Student: The target is a YkgJ family cysteine cluster protein from Euryarchaeota: MYLSPLNLIPWKKIESWACVHCGKCCSSYDIPVTFEEEERLKKYGNVFKKAKIGLYLRKKKGKCVFWRKNRGCTIYAERPKACRSYPFYVRKEGEEDAYFDGFFIYIDAECRGINKGDPNSLLQWIKYAIEIKNS

The starting antibody Fv, numbered sequentially along each chain, is: VH: EVQLVQSGAEVKKPGSSVKVSCKASGYTFEFYAIHWVRQAPGQGLEWIGYIFPYRDTIKYAQKFQGRVTLTSDKSTSTAYMELSSLRSEDTAVYYCARNLDFTGSFAVWGQGTTVTVSS VL: DIQMTQSPSSLSASVGDRVTITCRASEHIEYLLSWYQQKPGKVPKLLIYNAFILKEGVPSRFSGSGSGTDFTLTISSLQPEDVATYYCQHNYRSPYTFGQGTRLEIK

Tutor: All structures and binding effects here come from computational prediction, not laboratory measurement.

Student: Would you expect heavy-chain F102L with light-chain N91A to destabilise the complex?

Tutor: Yes, it is likely destabilised. Leucine keeps heavy-chain Phe102's contacts with target Gln124, Trp125 and Tyr128, and position 91 remains peripheral. The contacts don't explain the loss, though a ring may suit that aromatic patch better.

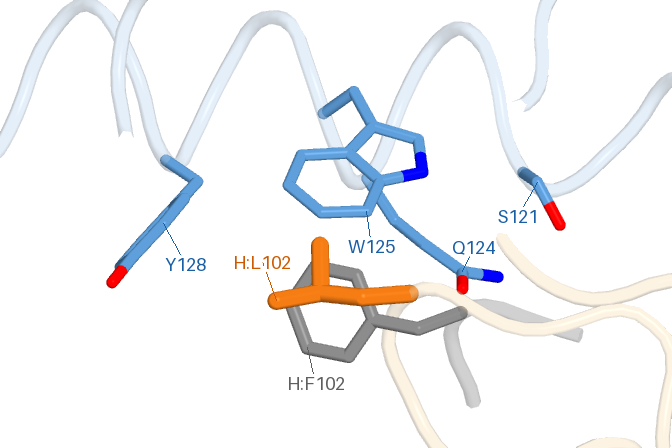
Heavy-chain F102L near target Gln124, Trp125 and Tyr128, with old side chains gray, new ones orange and target residues blue. In every panel, a dashed line is a polar contact in that particular model; only those that persist from model to model count as bonds in the text.

Student: Will the target be bound less tightly after light-chain Y31S and N91D?

Tutor: Yes, less tightly, the prediction says. Ser31 and Asp91 add hydrogen bonds to the backbone of target Val20 and Gly117, but heavy-chain Thr103 loses its bond to Ser121. Serine may also cover target His21 less well than tyrosine.

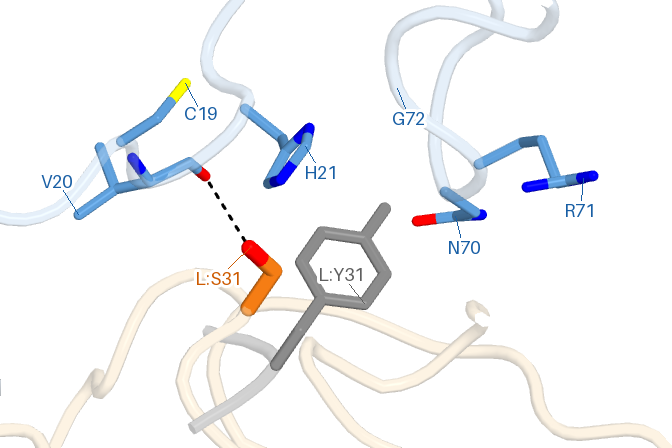
Light-chain Y31S near target Val20 and His21.

Student: What is your best estimate for heavy-chain A33T with light-chain E30D: do they strengthen, weaken or preserve binding?

Tutor: They strengthen it, by this estimate. Ala33 hardly reached the target, whereas threonine hydrogen-bonds to Asp118 and Asn120 and rests against Pro119. Light-chain Asp30 retains contact with target Val20 and adds a salt bridge to Arg112. Either could contribute, and both enter the baseline.

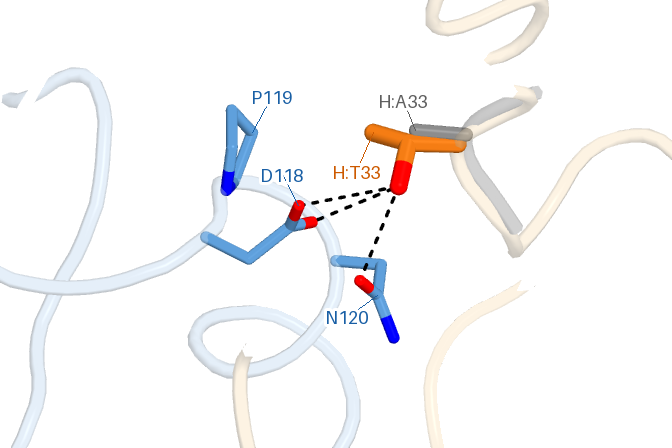
Heavy-chain A33T near target Asp118, Pro119 and Asn120.

Student: Would heavy-chain N99K with light-chain L32M destabilise the complex?

Tutor: Yes, it is likely destabilised. Lys99 trades a hydrogen bond to target Asn120 for a salt bridge with Asp118, while Met32 leaves Ala18 and Val20 for Lys116. The new charge pair apparently cannot repay those losses.

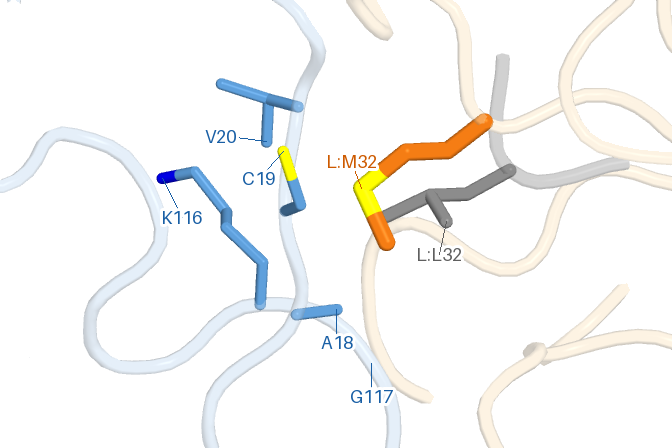
Light-chain L32M near target Ala18, Val20 and Lys116.

Student: Is the target held less tightly after light-chain D30N, L32N and Y92I?

Tutor: Yes, less tightly, as modelled. Neutral Asn30 loses the salt bridge to target Arg112, and polar Asn32 only grazes the hydrophobic Ala18 and Val20. Ile92 keeps tyrosine's contacts with Lys116 and Gly117, making the other edits likelier causes.

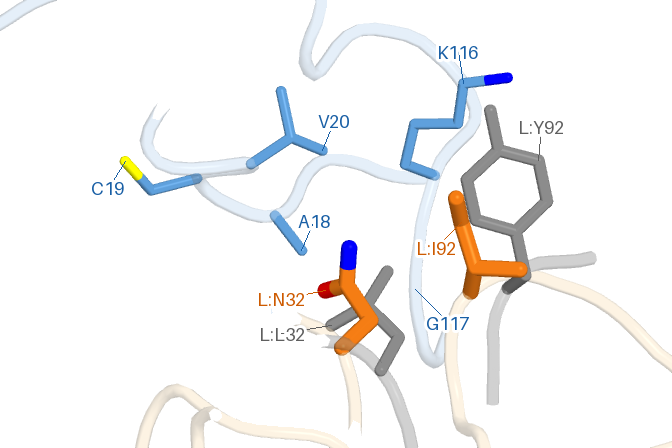
Light-chain L32N and Y92I near target Ala18, Val20, Lys116 and Gly117.

Student: How would you estimate binding after heavy-chain Y54F and light-chain N91H?

Tutor: Roughly preserved, by this estimate, so the baseline stays. Phe54 still lies against target Phe100 and Leu123, suggesting the hydroxyl is dispensable. His91 keeps a backbone-to-backbone bond with Gly117, which needs no particular side chain.

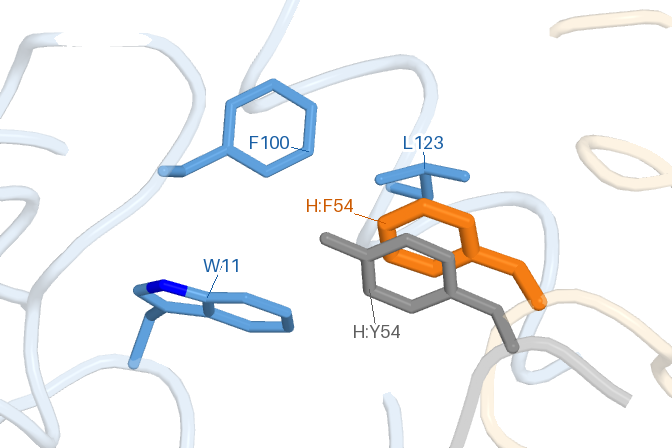
Heavy-chain Y54F near target Phe100 and Leu123.

Student: Would you expect heavy-chain F31L and Y54R to destabilise the complex?

Tutor: No, stability likely stays about the same. Position 31 makes little contact either way. Arg54 keeps target Leu123 and exchanges Phe100 for a salt bridge with Asp101, perhaps an even trade. Neither edit is kept.

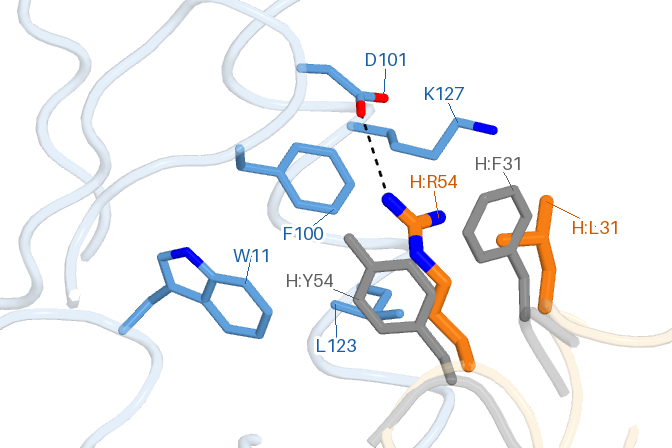
Heavy-chain Y54R and F31L near target Phe100, Asp101, Leu123 and Lys127.

Student: Will binding be looser after heavy-chain T33I with light-chain D30E and Y31K?

Tutor: Yes, looser, in the prediction. Ile33 has no hydroxyl for threonine's side-chain bonds to target Asp118 and Asn120. Glu30 loses the Arg112 bridge despite its matching charge, suggesting length matters, and Lys31 scarcely reaches His21.

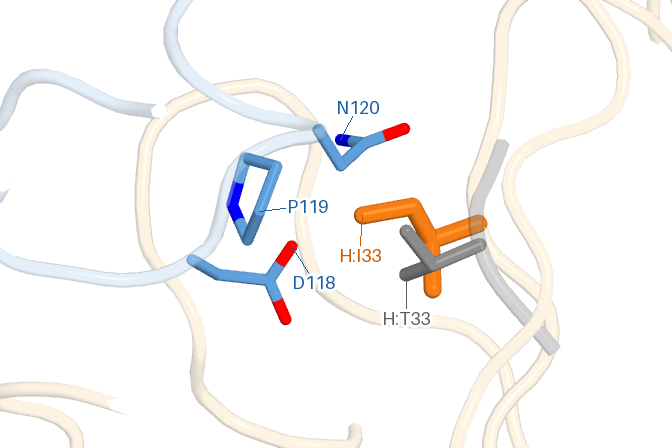
Heavy-chain T33I near target Asp118, Pro119 and Asn120.

Student: Do heavy-chain R55P and light-chain Y31I and L32F strengthen, weaken or preserve binding?

Tutor: They weaken it, by this estimate. Proline cannot reproduce Arg55's hydrogen bonds to the backbone of target Lys12 and Ile14, and loses Trp11 too. Ile31 moves from His21 to Val20, and Phe32 from Val20 toward Lys116 and Gly117. The whole antibody shifts, pulling heavy-chain Thr33 off Asp118, so blame is hard to assign.

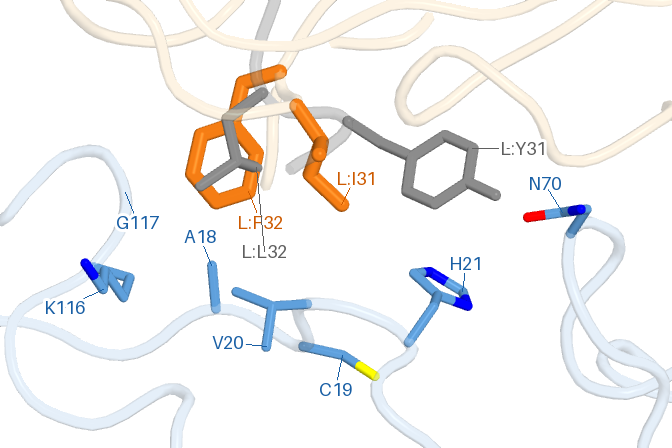
Light-chain L32F and Y31I near target Ala18, Val20, His21 and Lys116.

Student: Would heavy-chain Y32K with light-chain Y31R and Y96R destabilise the complex?

Tutor: Yes, it is likely destabilised. Heavy-chain position 32 stays marginal, and light-chain Arg31 gives up tyrosine's packing against target His21. Arg96 gains a salt bridge to Asp118, but heavy-chain Thr33 loses that same residue, so the two may compete.

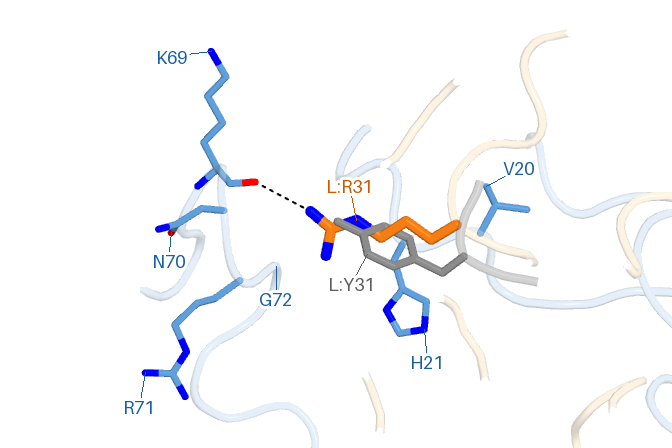
Light-chain Y31R near target Val20, His21, Asn70 and Arg71.

Student: Will the target be bound less tightly after heavy-chain N99S and T103D with light-chain Y96F?

Tutor: No, more tightly, according to the prediction. Asn99 bonded to target Asn120; the smaller serine bonds to Asp118 as well, and heavy-chain Thr33 gains further bonds with Asn120. Phe96 packs against Gly117 instead of hydrogen-bonding to it, while position 103 remains peripheral. All three join the baseline, their individual shares unknown.

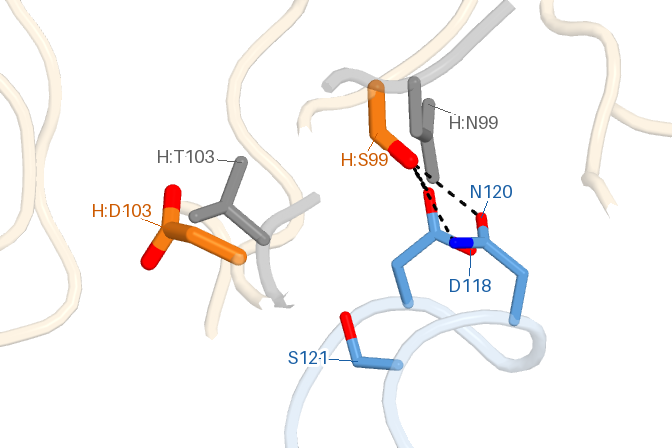
Heavy-chain N99S and T103D near target Asp118, Asn120 and Ser121.

Student: What is your estimate for heavy-chain F31D, Y32F and Y54F?

Tutor: Binding is predicted to be roughly preserved, leaving the baseline unchanged. Asp31 turns packing against target Lys127 into a salt bridge, and both phenylalanines keep the tyrosines' contacts. Heavy-chain Ser99 loses its Asp118 bond, possibly offsetting any gain.

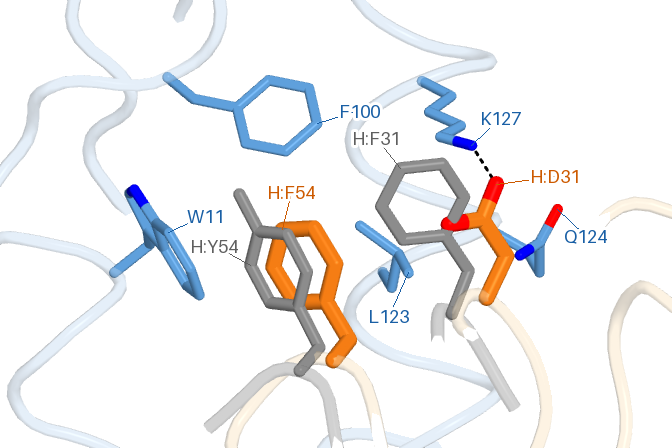
Heavy-chain F31D and Y54F near target Phe100, Leu123, Gln124 and Lys127.

Student: Would you expect heavy-chain F52M, D103A and G104T to destabilise the complex?

Tutor: No, stability is likely about equal. Met52 retains target Pro119 and Leu123 but not Asn120, and Ala103 stays peripheral. Thr104 gains hydrogen bonds to Asp118 as heavy-chain Thr33 loses one, which looks like another exchange. The baseline stands.

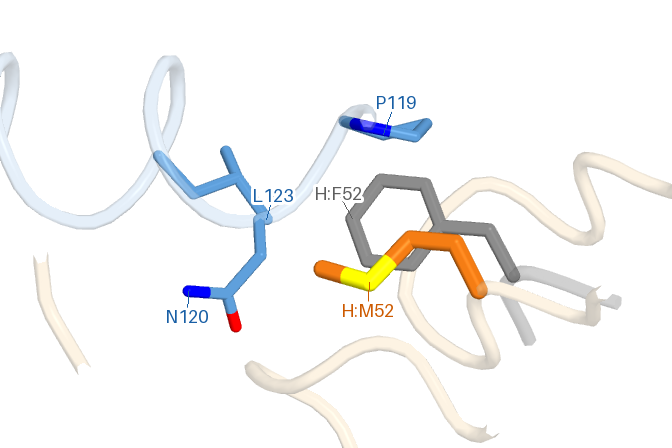
Heavy-chain F52M near target Pro119, Asn120 and Leu123.

Student: Is the target held less tightly after heavy-chain F102S with light-chain Y31I and L32W?

Tutor: Yes, far less tightly, as modelled. Ser102 abandons phenylalanine's packing against target Gln124, Trp125 and Tyr128. Ile31 still touches His21, and Trp32 swaps Val20 for Cys19. Uncovering the aromatic patch is plausibly the main cost, though that edit is not isolated.

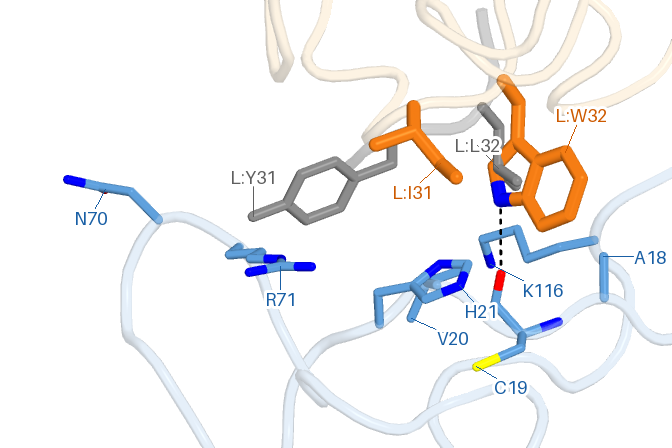
Light-chain Y31I and L32W near target Ala18, Cys19, Val20 and His21.

Student: Do heavy-chain T33S and G104H with light-chain F96A strengthen, weaken or preserve binding?

Tutor: They weaken it, by this estimate. Ser33 keeps hydrogen bonds to target Asp118 and Asn120 but, lacking threonine's methyl, loses the packing. Ala96 no longer reaches Gly117. His104 makes new contact with Gly117 and Asp118, apparently without compensating.

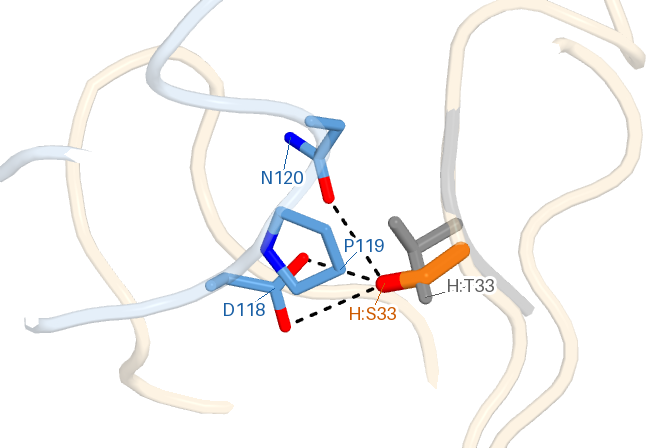
Heavy-chain T33S near target Asp118, Pro119 and Asn120.

Student: Which design comes out best?

Tutor: The baseline carrying heavy-chain A33T, N99S and T103D with light-chain E30D and Y96F. It is predicted to bind better than the start, with moderate confidence in its interface: VH: EVQLVQSGAEVKKPGSSVKVSCKASGYTFEFYTIHWVRQAPGQGLEWIGYIFPYRDTIKYAQKFQGRVTLTSDKSTSTAYMELSSLRSEDTAVYYCARSLDFDGSFAVWGQGTTVTVSS VL: DIQMTQSPSSLSASVGDRVTITCRASEHIDYLLSWYQQKPGKVPKLLIYNAFILKEGVPSRFSGSGSGTDFTLTISSLQPEDVATYYCQHNYRSPFTFGQGTRLEIK

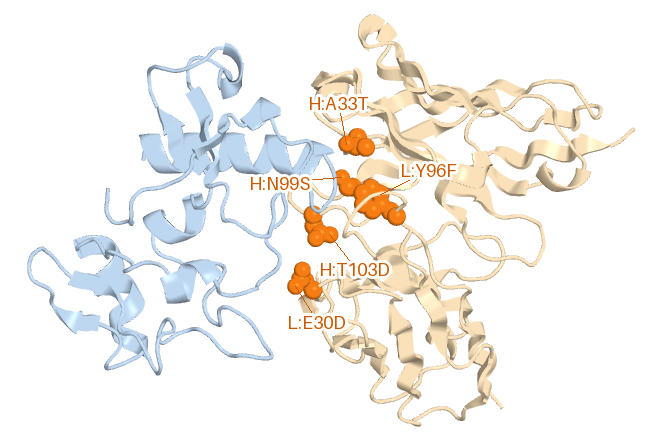
The whole final complex, with target pale blue, binder pale orange and side chains differing from the start as orange spheres.

Student: What does this target want from a binder?

Tutor: The predictions favor small hydroxyl side chains, heavy-chain Thr33 and Ser99, at target Asp118 and Asn120, and an aromatic heavy-chain Phe102 against Trp125 and Tyr128. They also favor keeping heavy-chain Arg55 along the target backbone near Lys12. Heavy-chain positions 31, 52 and 54 look more tolerant.

On the light chain, they favor a short acid at 30 for target Arg112, Tyr31 against His21, Leu32 against Ala18 and Val20, and a ring at 96 beside Gly117.

Avoid shrinking heavy-chain Phe102, replacing light-chain Tyr31 or Leu32, or crowding target Asp118 with long positive side chains. Every such variant fares worse in prediction, although each also carries other edits.